User: The target is a putative Se/S carrier protein-like domain-containing protein from Lentisphaerota.

Target sequence: MSNKILLTFNSTRDVILAEKECKKNGFECIAVPTPREYSSRCGIALEVPITLKEVVIELMKKTKRPFSYYLKN

Starting binder: NLEDLYDLKDFAEDLFEEFKKEIKRLYSNNPEADKEILEKYIKLLKMHLNLIESTVRAAEEGKMSPEKAEDEIEIDIERMKDIFEDAMN

Modelled complex:
Amino acid sequence: MSNKILLTFNSTRDVILAEKECKKNGFECIAVPTPREYSSRCGIALEVPITLKEVVIELMKKTKRPFSYYLKN
Amino acid sequence: NLEDLYDLKDFAEDLFEEFKKEIKRLYSNNPEADKEILEKYIKLLKMHLNLIESTVRAAEEGKMSPEKAEDEIEIDIERMKDIFEDAMN
Repeated sequence: MSNKILLTFNSTRDVILAEKECKKNGFECIAVPTPREYSSRCGIALEVPITLKEVVIELMKKTKRPFSYYLKN
Repeated sequence: NLEDLYDLKDFAEDLFEEFKKEIKRLYSNNPEADKEILEKYIKLLKMHLNLIESTVRAAEEGKMSPEKAEDEIEIDIERMKDIFEDAMN
């Protein structure tokens, strides 16, 4: 059962800035280690509740930082 | 074996303290550095050290083979190094 998504980025700095942007907008998020089965470009990912998927994805698109997202599991 | 895991954990603890010290020195040398962001780097380093500690406990309790635990810890150590390198850029 998946109730989270993971956003992956190209660098640790991008994860930190993405987390900051989410929290600035009141969106719950947490930095977590990237699971081994996902991309290994960066070992830190941003975990977001599934209920916030659309708003966080739209926010990340506005930042112009490259990212991918996955359902956790 | 468990002895190898304890050696890796000790190495990771030393690495964390050295990386934290260098990040804090960056604050001292660069008053324009974003202190909040640098503190987040330290938090991410600590996250990996905490994961290493949990992996050692899992191996001690027989929940994970020592060989698998060693692999997991080495990944966390490499991720600590990547975080530090990114912070120094």

Expert: All structures and binding effects here are computed estimates, and none has been tested by experiment.

User: What does L44F/D82N do? The binder's Leu44 packs against the target's Ile16 and Ile44, while Asp82 has no steady contact.

Expert: Predicted binding is much stronger, and this mutant becomes the baseline. Phe44 keeps both isoleucine contacts and adds the target's Thr12 and Ala31, whereas Asn82 only grazes the target. The ring probably fills a hydrophobic patch better, though the two substitutions aren't separated.

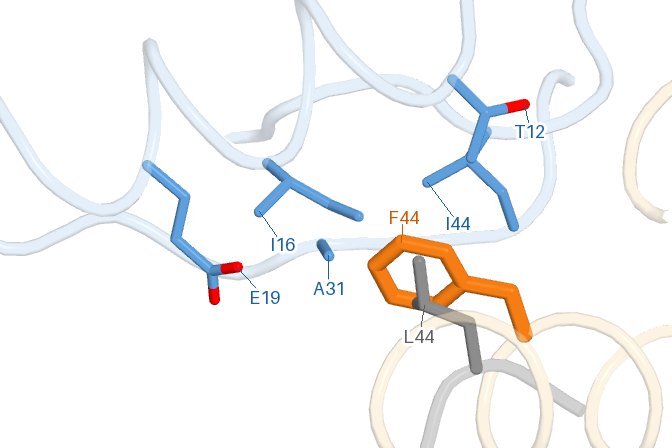
L44F among the target's Thr12, Ile16, Ala31 and Ile44, with the old side chain gray, the new one orange and target residues blue. Dashes in these pictures mark polar contacts in a single prediction; only those that persist from model to model count as bonds in the text.

User: What about H48K/D86N? His48 hydrogen-bonds to the backbone of the target's Gly43. Asp86 touches target Thr12 and bonds to the Arg13 backbone.

Expert: The mutant is far less likely to bind, by the model. It has no reliable bound position, so its contacts can't be read. Lysine's charge may be unwelcome near the target's nonpolar Pro33 and Ile44.

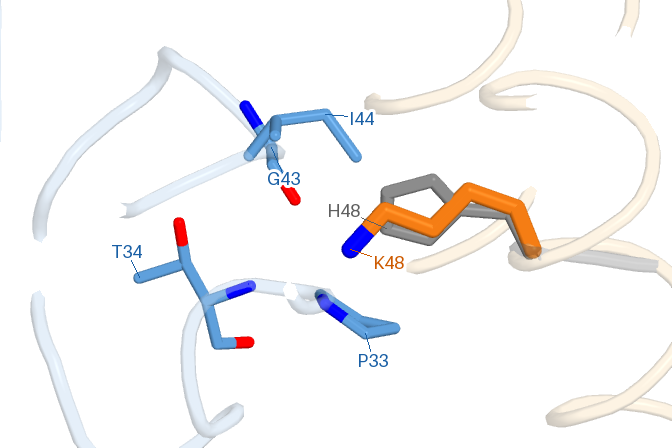
H48K overlaid on the baseline's pose, near target Pro33, Gly43 and Ile44.

User: And L51Y/R79P? Leu51 meets the target's Pro33 and Arg36. Arg79 hydrogen-bonds to the target backbone at Thr34, Tyr38 and Ser40.

Expert: The modelled interaction gets much weaker. Tyr51 only brushes target Arg36, and Pro79 scarcely reaches Gly43. Proline can't replace arginine's bonds to this loop, and it probably distorts the binder's third helix too.

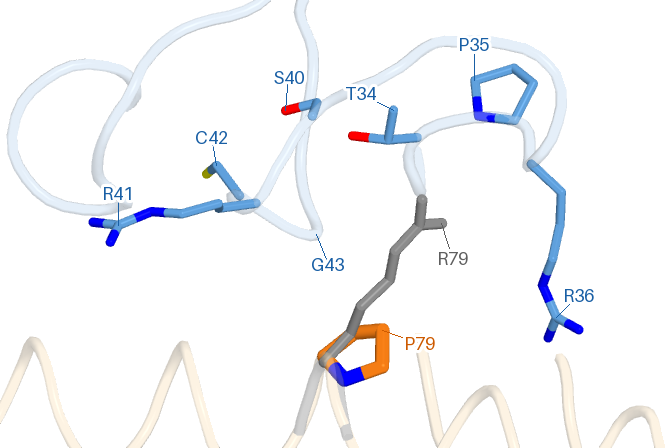
R79P beside the target loop, including Thr34, Ser40 and Gly43.

User: How does F44L/R79E fare? Phe44 covers the target's Thr12, Ile16, Ala31 and Ile44, and Arg79 grips the loop backbone.

Expert: It underperforms badly in silico. Leu44 retains just the isoleucine contacts, and Glu79 hardly touches the target. Arginine can donate hydrogen bonds to backbone carbonyls, which glutamate would repel, so both substitutions plausibly hurt.

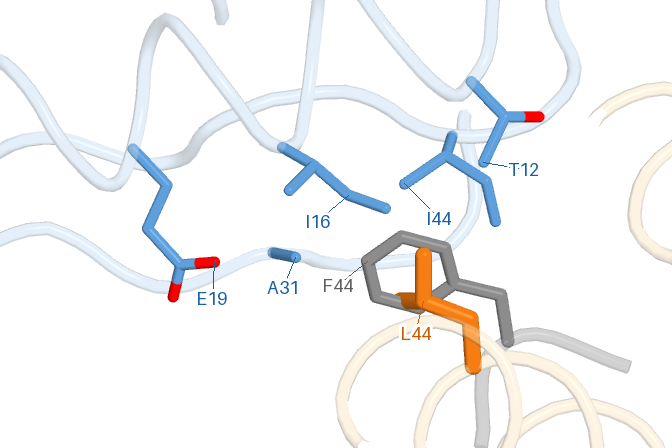
F44L with the target's Thr12, Ile16, Ala31 and Ile44.

User: Take M47F/H48N. Met47 rests on the target's Pro33, and His48 bonds to its Gly43.

Expert: This is a poorer predicted binder. Phe47 touches target Pro33 and Ile44, but Asn48 makes only glancing contact, and the binder's Leu51 leaves Pro33. The ring may crowd its neighbors, or asparagine may be too short and polar here.

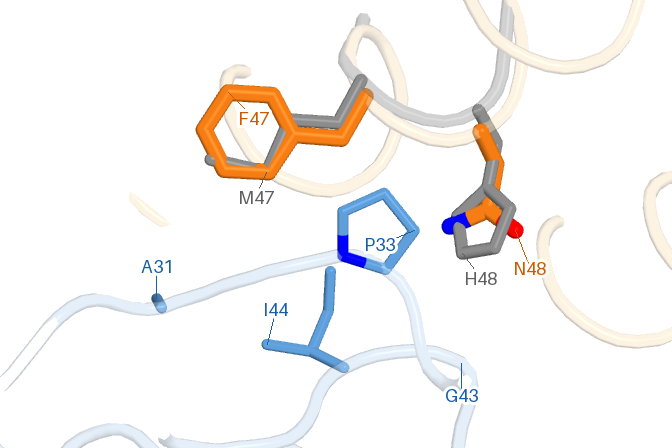
M47F/H48N near the target's Ala31, Pro33, Gly43 and Ile44.

User: What happens with E72P/R79L? Glu72 forms a salt bridge with the target's Arg36, and Arg79 holds the loop around it.

Expert: Predicted binding is far weaker. Pro72 still touches target Arg36 and Leu79 touches Gly43, but the salt bridge and Arg79's hydrogen bonds are gone. Nonpolar contact seems a poor replacement, and proline may also strain the helix.

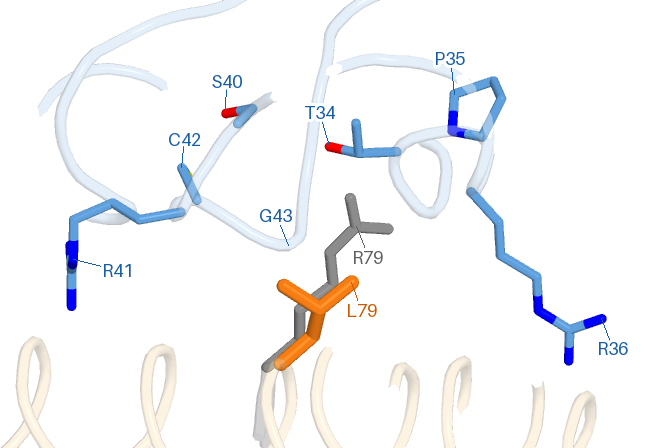
R79L facing the target's Thr34, Arg36, Ser40 and Gly43.

User: What about K40A? Lys40 lies against the target's Ile16 and pairs with Glu19, close to the like-charged Lys23.

Expert: Predicted binding is about the same, so the baseline stays. Ala40 still touches target Ile16, and the binder's Lys43 takes over the bridge to Glu19. That replacement may explain why Lys40 is dispensable.

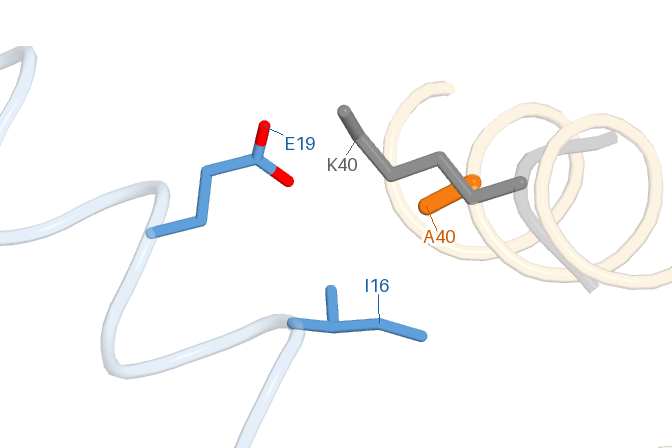
K40A next to the target's Ile16 and Glu19.

User: And I75F/D86V? Ile75 packs against the target's Arg36, while Asp86 meets Thr12 and the Arg13 backbone.

Expert: By the model, this mutant is less likely to bind. Phe75 touches target Arg36 and Ser39, and Val86 contacts Thr12 and Arg13, with a backbone hydrogen bond to the latter. The contacts don't explain the decline.

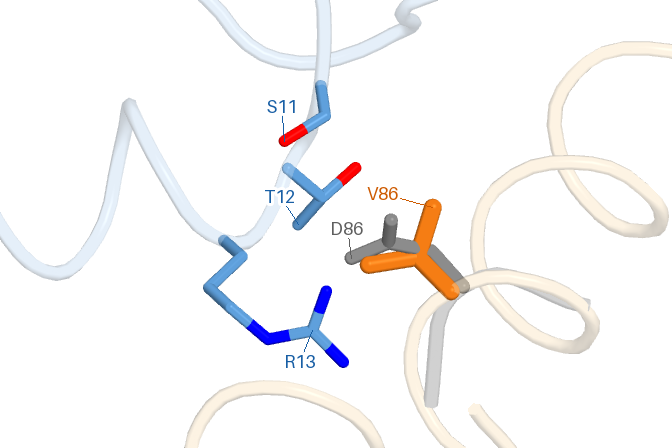
D86V beside the target's Ser11, Thr12 and Arg13.

User: How about I37W/E72L? Ile37 touches the target's Ile16, and Glu72 pairs with its Arg36.

Expert: The result is a much poorer predicted binder. Trp37 spreads over target Arg13, Ile16 and Leu17, while Leu72 touches Arg36 without offsetting its charge. Losing the salt bridge may outweigh the added packing, or tryptophan may itself fit poorly.

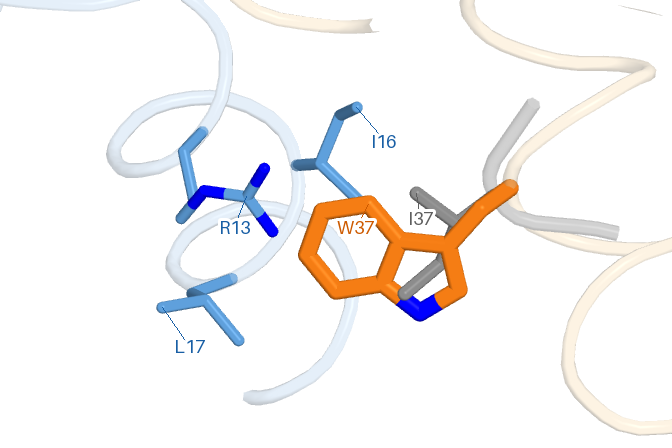
I37W against the target's Arg13, Ile16 and Leu17.

User: What does H48L do? His48 sits against the target's Gly43 and bonds to its backbone.

Expert: It outperforms the baseline in silico and replaces it. Leu48 gives up the hydrogen bond and packs on target Pro33, while the binder's Phe44 gains Val15 and Met47 gains Val32. This spot seems to prefer nonpolar packing, consistent with the setbacks involving lysine and asparagine.

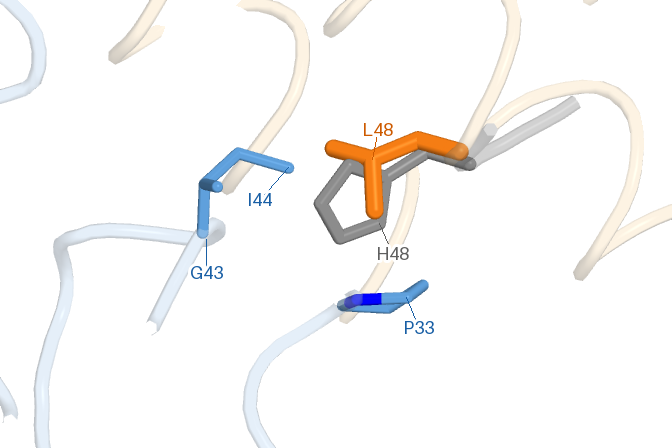
H48L with the target's Pro33, Gly43 and Ile44.

User: Now Y41M/N82G. Tyr41 lies on the target's Thr12 and Ile16, and Asn82 grazes Thr12, Arg41 and Cys42.

Expert: The modelled interaction hardly changes, and neither substitution is kept. Met41 preserves tyrosine's contacts and adds target Arg13, while Gly82 only skims Arg41. Apparently position 41 needs no ring, and the side chain at 82 contributes little.

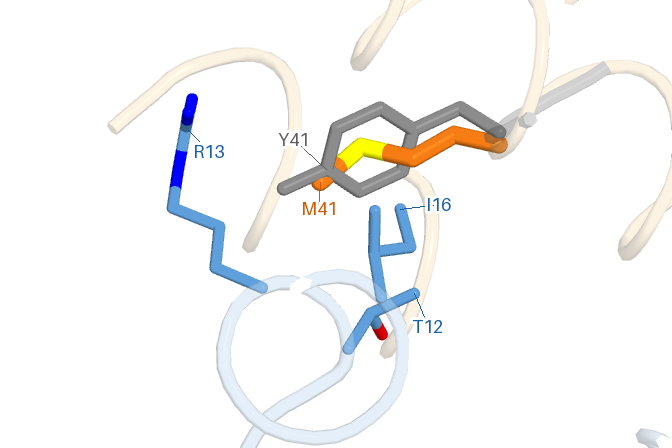
Y41M near the target's Thr12, Arg13 and Ile16.

User: And Y41R/R79P? Tyr41 covers the target's Thr12 and Ile16, and Arg79 bonds to the loop backbone.

Expert: Binding becomes far less likely, by the model, with no dependable placement on the target. Pro79 again removes the hydrogen-bonding side chain, which may be enough. The new Arg41 could also be repelled by the target's Arg13.

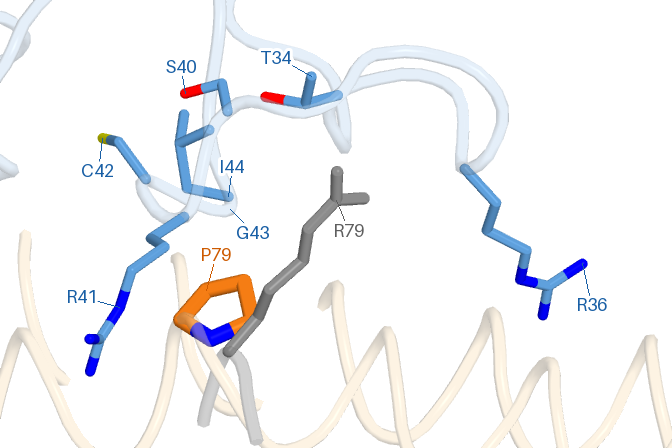
R79P superimposed on the baseline's pose, with target Thr34, Arg36, Ser40 and Gly43.

User: What about F44Y/M47I? Phe44 touches the target's Thr12, Val15, Ile16, Ala31 and Ile44. Met47 touches its Val32 and Pro33.

Expert: The modelled interaction gets stronger, making this the new baseline. Tyr44 keeps the ring's contacts and adds a hydrogen bond to target Glu19. Ile47 packs against Ala31, Pro33 and Ile44. The hydroxyl, a snugger fit at 47, or both could account for the gain.

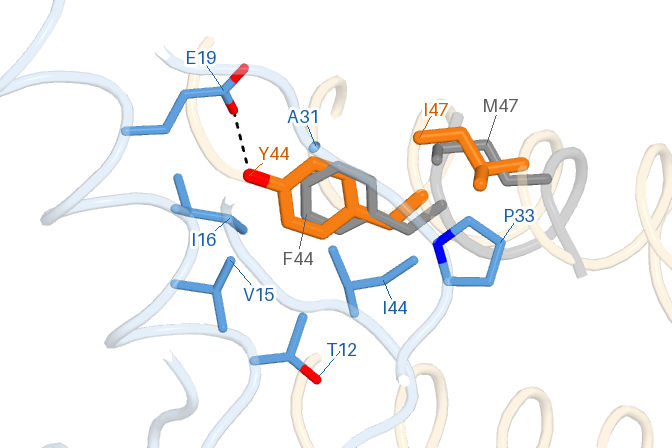
F44Y/M47I among the target's Ile16, Glu19, Ala31, Pro33 and Ile44.

User: How does L48F/L51F do? Both leucines touch the target's Pro33, with Leu48 also on Ile44 and Leu51 on Arg36.

Expert: It is a far poorer predicted binder. Phe48 contacts target Pro33, Gly43 and Ile44, but Phe51 barely reaches Pro33, and the binder's Thr55 loses its hydrogen bond to Arg36. The rings are probably too bulky together and disturb the fit against the loop.

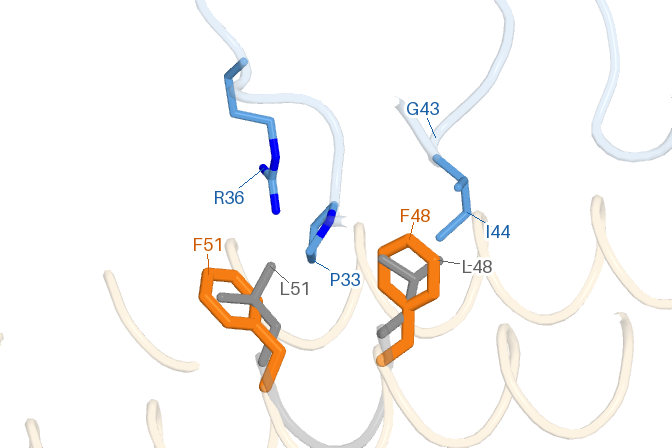
L48F/L51F around the target's Pro33, Arg36, Gly43 and Ile44.

User: What about L51Q, replacing the leucine that lies against the target's Pro33 and Arg36?

Expert: It performs on a par with the baseline in silico and isn't adopted. Gln51 keeps both contacts, suggesting that reach and shape matter more here than hydrophobicity.

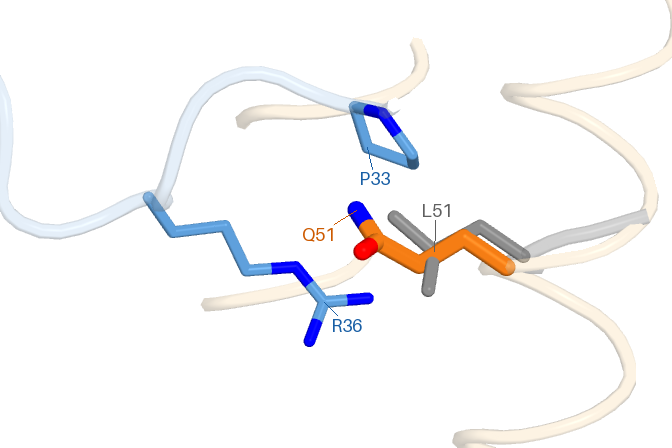
L51Q beside the target's Pro33 and Arg36.

User: And Y41F? Tyr41 still packs against the target's Thr12 and Ile16.

Expert: Predicted binding is essentially unchanged, so tyrosine stays. Phe41 holds the same contacts and also touches target Arg13. As with methionine, the packing survives, and the hydroxyl appears unnecessary.

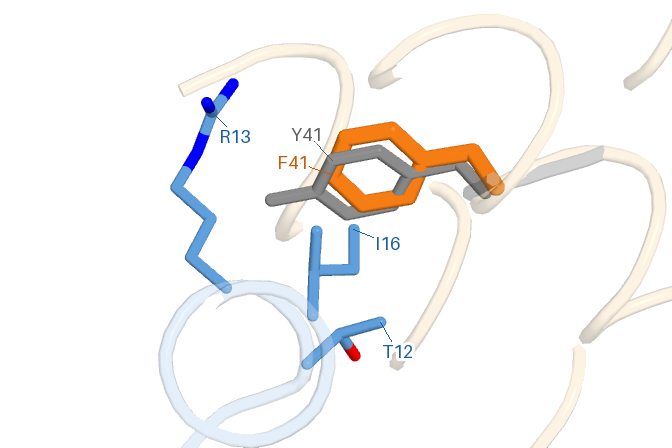
Y41F with the target's Thr12, Arg13 and Ile16.

User: What does D86G do? Asp86 touches the target's Thr12 and bonds to the Arg13 backbone.

Expert: The mutant is about as likely to bind, by the model, and the baseline stands. Gly86 has no steady contact, so aspartate's interactions seem expendable. That points toward H48K and I75F in the earlier pairs that altered Asp86, without proving either responsible.

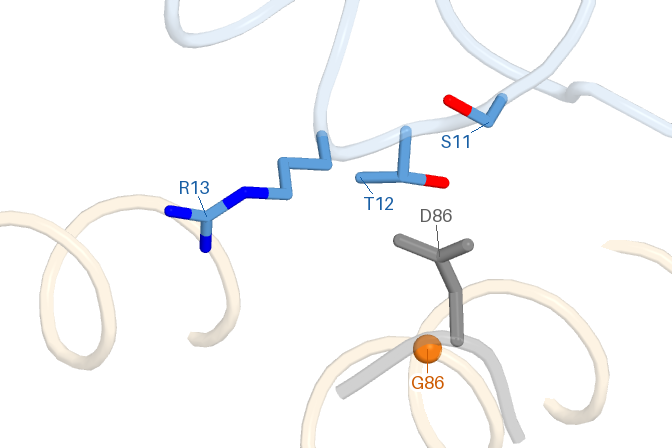
D86G near the target's Ser11, Thr12 and Arg13.

User: How about L51I/I75R? Leu51 touches the target's Pro33 and Arg36, and Ile75 also rests on Arg36.

Expert: The modelled interaction weakens sharply. Ile51 keeps only target Pro33, Arg75 barely meets Arg36, and the binder's Arg79 loses a backbone bond to Pro35. Charge repulsion between Arg75 and the target's Arg36 is a likely cause, perhaps compounded by isoleucine's shorter reach.

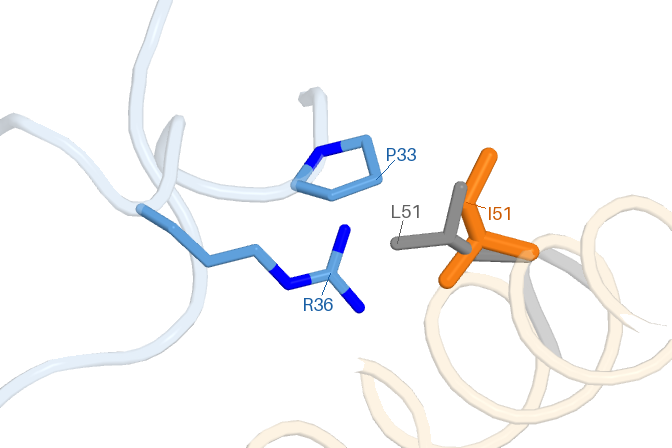
L51I next to the target's Pro33 and Arg36.

User: And I47P/R79F? Ile47 packs on the target's Ala31, Pro33 and Ile44. Arg79 bonds to the backbone of Thr34, Pro35, Tyr38 and Ser40.

Expert: This mutant underperforms by a wide margin in silico. Pro47 retains only target Pro33, and Phe79 only Gly43. Proline probably disrupts the second helix, and phenylalanine offers the loop none of arginine's hydrogen bonds.

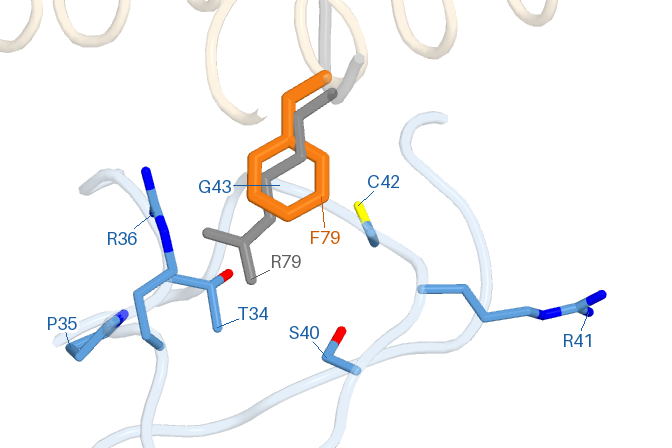
R79F facing the target's Thr34, Pro35, Ser40 and Gly43.

User: Which design comes out best, and what does this target want from a binder?

Expert: The best carries L44Y/M47I/H48L/D82N relative to the start. It is a far better predicted binder, with a confidently modelled interface.

Final sequence: NLEDLYDLKDFAEDLFEEFKKEIKRLYSNNPEADKEILEKYIKYLKILLNLIESTVRAAEEGKMSPEKAEDEIEIDIERMKNIFEDAMN

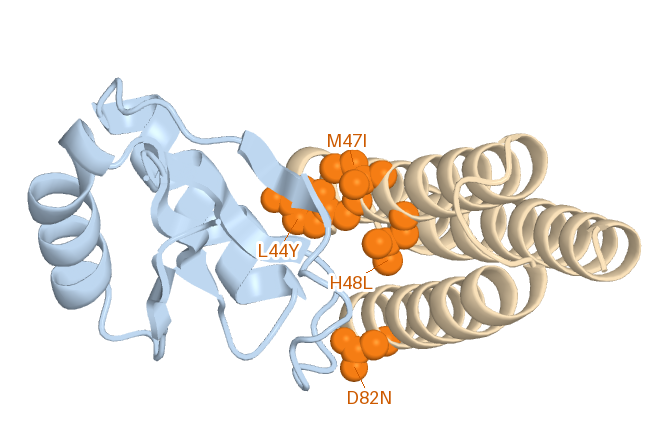
The final complex, with the target pale blue, the binder pale orange and side chains that differ from the start as orange spheres.

The predictions favor close nonpolar packing from the binder's second helix over the target's Ile16, Ala31, Pro33 and Ile44. That means an aromatic ring at binder position 44, where tyrosine also reaches target Glu19, with isoleucine at 47 and leucine at 48. Position 51 accepts leucine or glutamine, both spanning target Pro33 and Arg36.

On the third helix, they favor Arg79 bonding to the target's loop backbone, and Glu72, Ile75 and Asp76 surrounding the target's Arg36 with negative charge and packing. Every mutant lacking Arg79 or Glu72 has much weaker predicted binding, although each carries a second substitution. Binder positions 40, 82 and 86 tolerate small residues, and 41 accepts tyrosine, phenylalanine or methionine.

The predictions argue against proline in these helices, lysine or asparagine at 48, rings at both 48 and 51, and positive charge at 75, though all of these warnings come from paired substitutions.